# Editing a nanobody against an Rrf2 family regulator

The target is an Rrf2 family transcriptional regulator from Thermodesulfobacteriota, possibly a single domain.

Target sequence: MLTISNKSRYGIAALLALAEFYNSGLLQIKDLASRCDIPHQFLEQIFNRLGKAGIVKSTRGKNGGYELAKPPGHITVLHIVNALEGDIAFVSKSEEKNDVIVELFREAEKNIKKVLSVSLAELVGRQQTLRKSIIYDI

Starting nanobody, numbered sequentially: QVQLQESGGGLVQAGGSLRLSCAASGTSISTYVMGWYRQAPGKERELVAGISSSGSTIYADSVKSRFTISRDNAKNTVYLQMNSLKPEDTAVYYCAAWKPTENAMKYWGQGTQVTVSS

Structure prediction before any mutation:
Amino acid sequence: MLTISNKSRYGIAALLALAEFYNSGLLQIKDLASRCDIPHQFLEQIFNRLGKAGIVKSTRGKNGGYELAKPPGHITVLHIVNALEGDIAFVSKSEEKNDVIVELFREAEKNIKKVLSVSLAELVGRQQTLRKSIIYDI
Amino acid sequence: QVQLQESGGGLVQAGGSLRLSCAASGTSISTYVMGWYRQAPGKERELVAGISSSGSTIYADSVKSRFTISRDNAKNTVYLQMNSLKPEDTAVYYCAAWKPTENAMKYWGQGTQVTVSS
Repeated sequence: MLTISNKSRYGIAALLALAEFYNSGLLQIKDLASRCDIPHQFLEQIFNRLGKAGIVKSTRGKNGGYELAKPPGHITVLHIVNALEGDIAFVSKSEEKNDVIVELFREAEKNIKKVLSVSLAELVGRQQTLRKSIIYDI
Repeated sequence: QVQLQESGGGLVQAGGSLRLSCAASGTSISTYVMGWYRQAPGKERELVAGISSSGSTIYADSVKSRFTISRDNAKNTVYLQMNSLKPEDTAVYYCAAWKPTENAMKYWGQGTQVTVSS
């Protein structure tokens, strides 16, 4: 069964924080870890993989300064999930049979990938909408 | 075109407090990320604190728990409350505004000097 791991949940949460502050300068990985309530060492592993996938770039390796490698509008959740989980598939690639069961699950797979093709920029906008349902003092 | 004007800098003794203000004109800052940067002599300009359009905040390690960034969109103004000031906080402080999009143009203020004497 395909599931979204804590790795993907934490990776997306941290990347949302980077997207909110895109072009601010470096965010240190310990600040991201604290903000997102993620174990610091686990977040370092996640960002190492995201760096290899070209989603983030380090400008200082020692203290974990990271920024998005692309504008938030050019990074999708699907890119992030693929970098952290691999390709999403319900049907084994070795099962190339054209039967109704395979076709049904390939359609489900396609629809999941379509939903996950949302950009970080759009996801930040959705997060802001959810936050507006909470009253803030200022 | 966004114009930013800082105020509230000056000379203060170590352990003291200052409040910096950044008044914006030319557009509403409600959709902007706002930041305070500082530059000490011989050092690169560094982010001190940032606040997103949704109110999320970030801080440099060196100022955590001592500095507080806030925004008042109705007054088109951003603040930096600086408490427990140290001599190493001495720098020119700059206000910045930008949209975190692909067109990442930053607007900068002229800067205000903060000097912390021991």

All structures and binding effects here are predictions from modelled interfaces, not measurements.

## Gly50Met/Glu102Leu

Q: Would Gly50Met/Glu102Leu be expected to raise or lower binding relative to the starting baseline?

A: Lower it sharply, most likely. Gly50 in CDR2 only grazes target Phe21, and Glu102 in CDR3 grazes target Pro71. With both made hydrophobic, no reliable pose emerges, which such faint contacts do not explain.

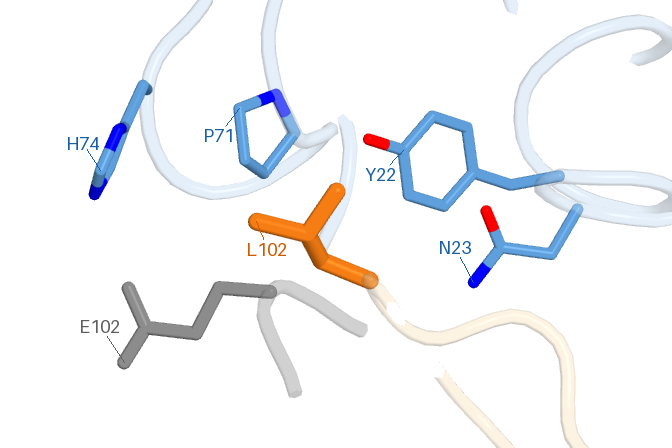
Glu102Leu near Tyr22, Asn23 and Pro71, with the old side chain gray, the new orange and target residues blue. Here and below, any dashes link polar atoms that lie close in one sampled model; the discussion ignores those that don't recur across predictions.

## Pro100Asn/Glu102Asp

Q: Does Pro100Asn/Glu102Asp weaken or strengthen the predicted grip?

A: It strengthens it. In CDR3, Asn100 keeps proline's packing against target Glu20 and Tyr22 and adds a hydrogen bond to Glu20's backbone, which proline cannot donate. The shorter Asp102 settles against target Pro71, and binder Lys99 gains a backbone hydrogen bond to target Asn23. Either edit could be responsible, and both enter the baseline.

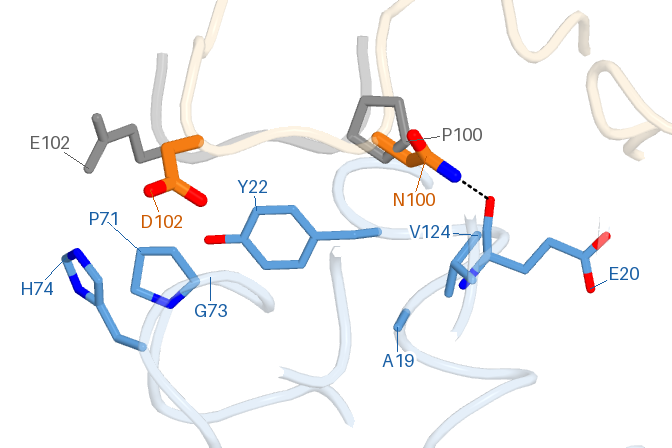
Pro100Asn/Glu102Asp with target Glu20, Tyr22 and Pro71.

## Thr57Gln/Lys106Leu

Q: Is modelled binding lower or higher after Thr57Gln/Lys106Leu?

A: Much lower, with no dependable placement. Thr57 in CDR2 hydrogen-bonds through its backbone to target Arg35, and Lys106 in CDR3 bonds to target Asn23's backbone. Leucine's side chain cannot donate that bond, a possible cause.

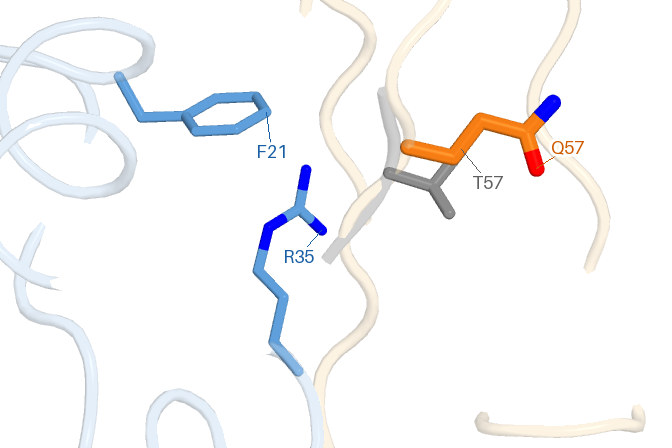
Thr57Gln with target Phe21 and Arg35.

## Ser52Val/Thr57Trp/Asn100Tyr

Q: What is the computed net effect of Ser52Val/Thr57Trp/Asn100Tyr?

A: A large loss. Ser52 in CDR2 and Asn100 both hydrogen-bond to target Glu20. Valine lacks serine's hydroxyl, and the two new rings may crowd the loops. The binder's position becomes uncertain.

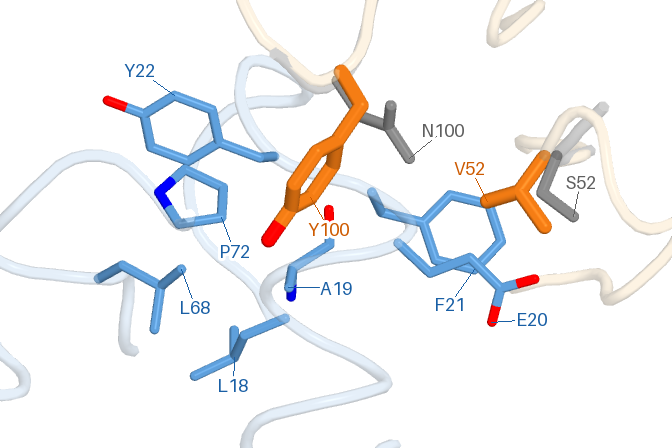
Asn100Tyr and Ser52Val overlaid on the baseline pose, near target Glu20, Phe21 and Tyr22.

## Trp98Ile/Asp102Ile

Q: Should Trp98Ile/Asp102Ile raise or lower binding?

A: Lower it greatly, by prediction. Trp98 in CDR3 bonds to target Tyr22's backbone and lies against Asn23 and Ser24. Isoleucine has neither its broad ring nor its donor, although removing the charge beside target Pro71 may also matter. No convincing complex forms.

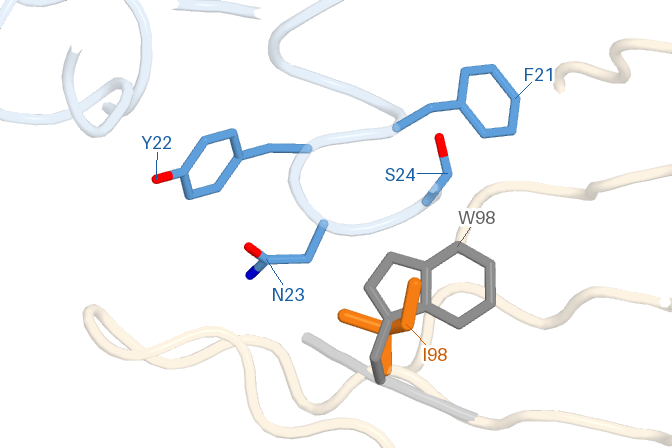
Trp98Ile overlaid on the baseline pose, near target Tyr22, Asn23 and Ser24.

## Val33Thr/Ser56Asp/Asn103Asp

Q: Does Val33Thr/Ser56Asp/Asn103Asp loosen or tighten the modelled hold?

A: It loosens it severely, leaving the pose unresolved. Val33 in CDR1 rests on target Phe21, Ser56 in CDR2 bonds to target Arg35, and Asn103 makes no lasting contact. Threonine may suit the ring less well, and Asp56 could repel nearby target Glu20.

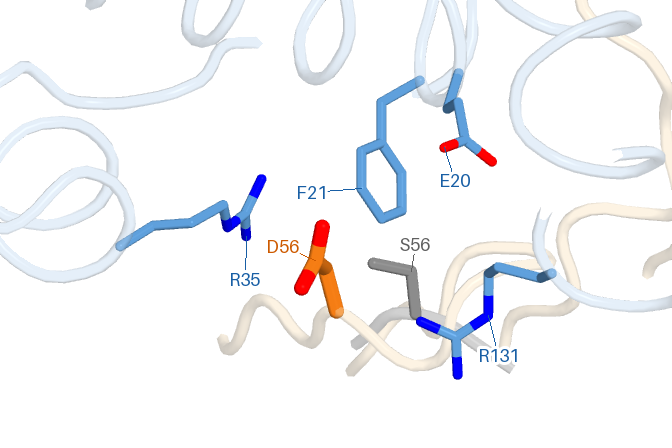
Ser56Asp with target Glu20, Arg35 and Arg131.

## Ser52Thr/Ile58Leu/Thr101Ile

Q: Is predicted binding lower or higher after Ser52Thr/Ile58Leu/Thr101Ile?

A: Far lower, with no trustworthy pose. Ser52 sits against target Glu20 and Phe21, Ile58 in CDR2 against Phe21 and Leu27, and Thr101's backbone bonds to target Asn23. These contacts could seemingly survive the edits, so the cause is unclear.

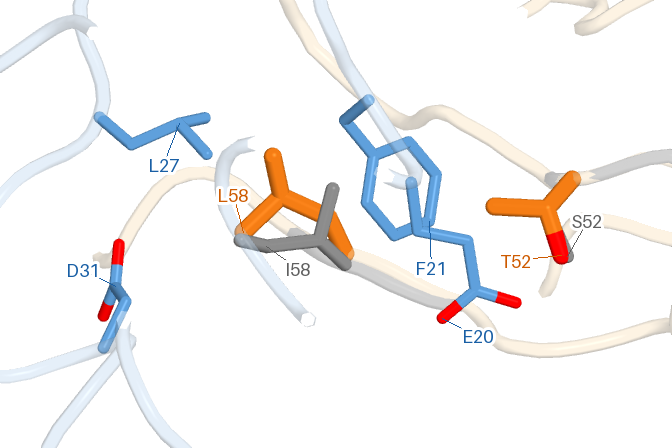
Ile58Leu and Ser52Thr overlaid on the baseline pose, near target Glu20, Phe21 and Leu27.

## Ile51Asn/Ile58Pro/Thr101Val

Q: What net change is expected from Ile51Asn/Ile58Pro/Thr101Val?

A: A steep loss. Ile51 only brushes target Phe21, but a polar replacement might unsettle CDR2. Proline offers less surface to target Phe21 and Leu27, and Val101 alters a residue bonded to target Asn23. The binder finds no clear seat.

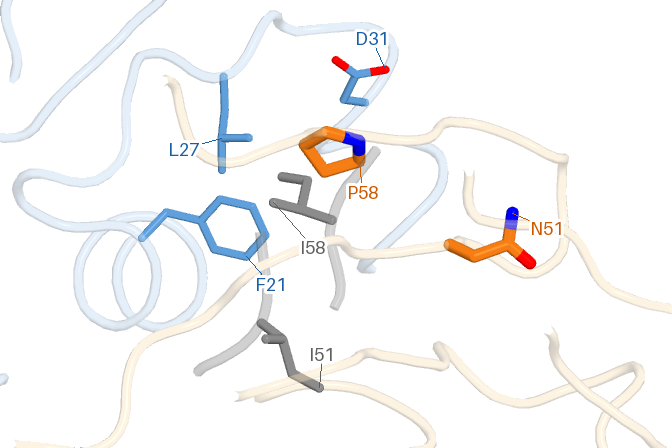
Ile58Pro and Ile51Asn with target Phe21, Leu27 and Asp31.

## Gly50Met/Ile51Leu/Ile58Phe

Q: Would Gly50Met/Ile51Leu/Ile58Phe be expected to raise or lower binding?

A: Raise it, most likely. Met50 packs against target Phe21 and Ser24, while Leu51 stays peripheral. Phe58 keeps isoleucine's contacts and also reaches target Asp31, Leu32 and Arg35. Framework Asp61 trades packing on target Lys30 for a hydrogen bond to Ser34.

Binder Ser53 and Ser54 lose their bonds to target Gln128 and Arg131, but wider nonpolar coverage probably outweighs this. All three edits join the baseline. Met50 also appeared in the first trial, so that loss involved Leu102 or the surrounding sequence.

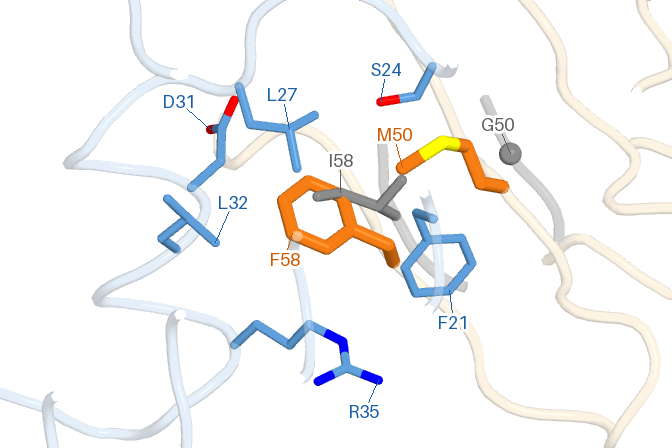
Ile58Phe and Gly50Met with target Phe21, Ser24, Leu27, Asp31, Leu32 and Arg35.

## Ser56Asp/Asp102Asn

Q: Does Ser56Asp/Asp102Asn weaken or strengthen the computed grip?

A: It weakens it drastically. Ser56 now bonds to both target Glu20 and Arg131. Aspartate might suit the arginine but could repel the glutamate, while Asn102 removes the charge beside target Pro71. Neither Asp56 variant docks convincingly, though neither isolates that edit.

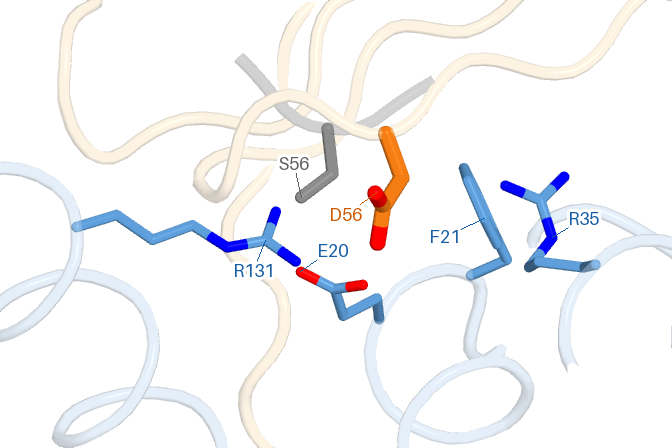
Ser56Asp with target Glu20, Phe21 and Arg131.

## Met50Tyr/Ser52Arg

Q: Is modelled binding lower or higher after Met50Tyr/Ser52Arg?

A: Much lower, and the pose is uncertain. Met50 and Ser52 both lie against target Phe21. Arginine could in principle pair with target Glu20, but two larger side chains may overfill this spot.

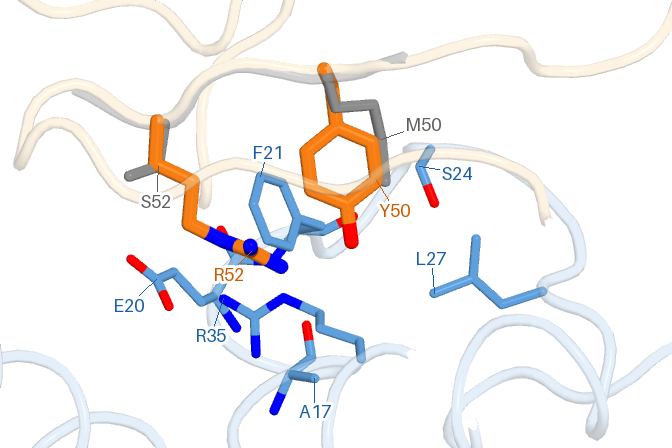
Ser52Arg and Met50Tyr overlaid on the baseline pose, near target Glu20, Phe21 and Ser24.

## Ser52Asn/Asp102Lys

Q: What is the predicted net effect of Ser52Asn/Asp102Lys?

A: A gain. Asn52 still packs on target Phe21, and its amide suits a hydrogen bond to Glu20's backbone. Lys102 leaves target Pro71 and just brushes Asn23. Binder Ser56 gains packing on Phe21, and Trp98 a bond to target Ser24.

Binder Val33, Tyr37 and Ser54 lose contacts with target Phe21, Ser24 and Glu20, respectively, so this exchange does not clearly explain the gain. Both edits enter the baseline.

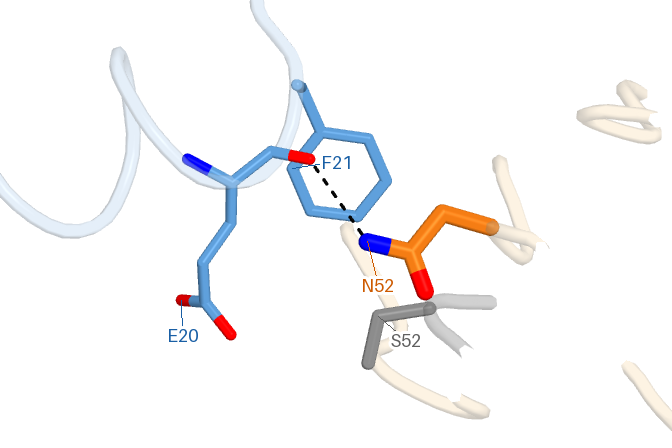
Ser52Asn with target Glu20 and Phe21.

## Asn52Leu/Lys102Thr

Q: Should Asn52Leu/Lys102Thr raise or lower binding?

A: Lower it heavily, in the model, with no settled pose. Leucine resembles asparagine in size, but its side chain cannot bond to target Glu20. Lys102 hardly contacts the target, so position 52 is the likelier cause.

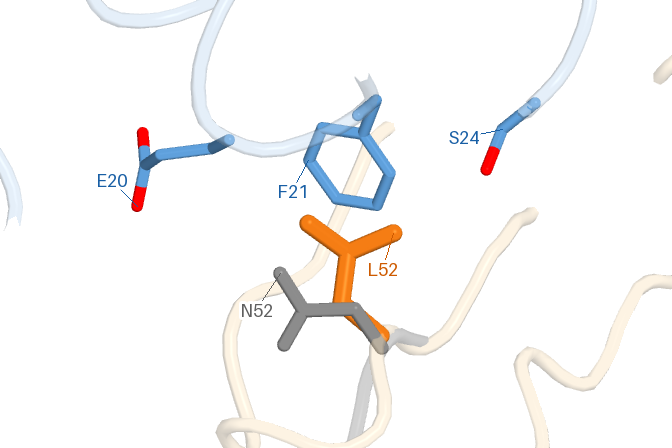
Asn52Leu overlaid on the baseline pose, near target Glu20, Phe21 and Ser24.

## Asn52Tyr/Ser56His

Q: Does Asn52Tyr/Ser56His loosen or tighten the predicted hold?

A: It loosens it greatly. Both original residues bond to target Glu20 and pack on Phe21. Rings may be too bulky to keep that arrangement, and no credible complex emerges.

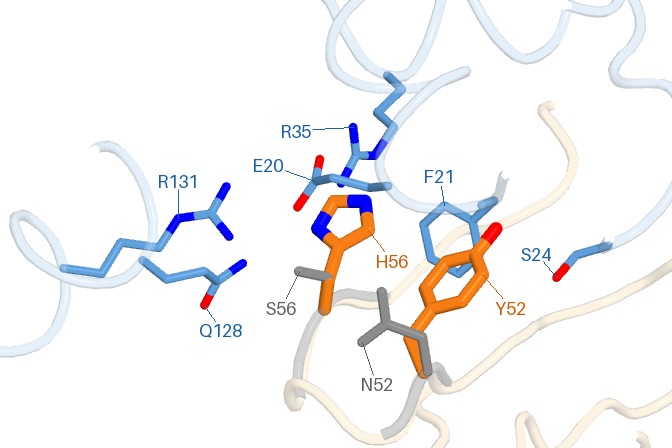
Asn52Tyr/Ser56His overlaid on the baseline pose, near target Glu20, Phe21 and Arg131.

## Ser56Gly/Asn100Ser

Q: Is computed binding lower or higher after Ser56Gly/Asn100Ser?

A: Lower. Gly56 loses serine's hydrogen bonds to target Glu20 and Arg131 and its packing on Phe21. Position 100 now only skims target Tyr22, Asn23 and Ser24 with either residue, so the missing hydroxyl is the likelier cause.

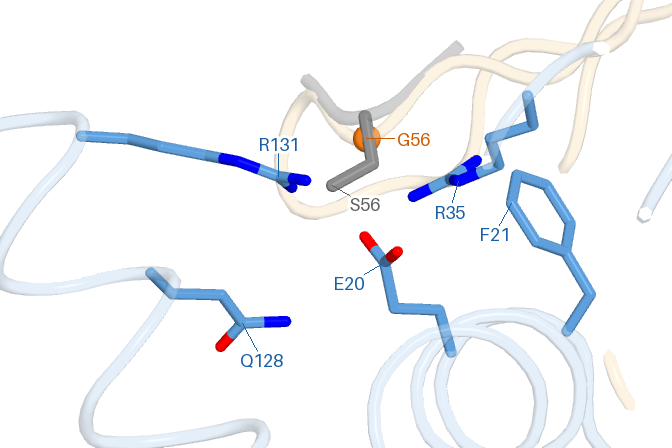
Ser56Gly with target Glu20, Phe21 and Arg131.

## What this target wants

The best design carries Gly50Met/Ile51Leu/Ser52Asn/Ile58Phe/Pro100Asn/Glu102Lys. It has a confidently modelled interface and is predicted to bind far better than the start.

Final sequence: QVQLQESGGGLVQAGGSLRLSCAASGTSISTYVMGWYRQAPGKERELVAMLNSSGSTFYADSVKSRFTISRDNAKNTVYLQMNSLKPEDTAVYYCAAWKNTKNAMKYWGQGTQVTVSS

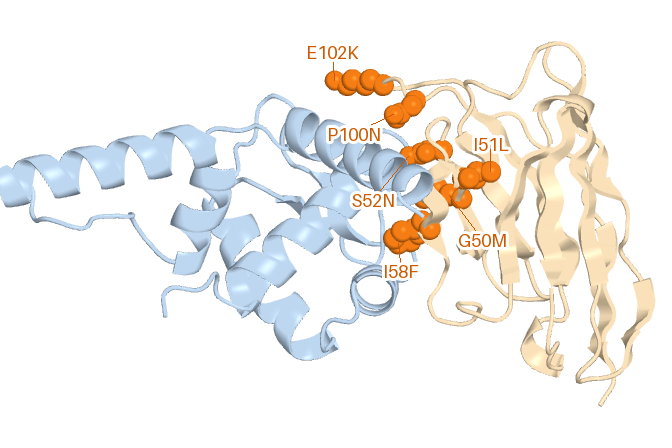
The final complex, with the target pale blue, the binder pale orange and side chains that differ from the start as orange spheres.

The predictions favor a CDR2 built around target Phe21, with flexible, nonpolar Met50 and aromatic Phe58, which also covers target Leu27 through to Arg35. Beside them, small, polar Asn52 and Ser56 hydrogen-bond to target Glu20, and Ser56 also reaches Arg131. Binder Thr57's backbone holds target Arg35, and Trp98 supplies a ring and a hydrogen bond at target Ser24. From the framework, Asp61 and Lys64 meet target Ser34, and Glu44 meets target Asn63.

The predictions disfavor bulky, branched or nonpolar residues at binder position 52, replacing Ser56, Thr57 or Trp98, and uncharged residues at 102, though contacts do not explain that last pattern. Every trial combined edits, so these preferences remain inferences.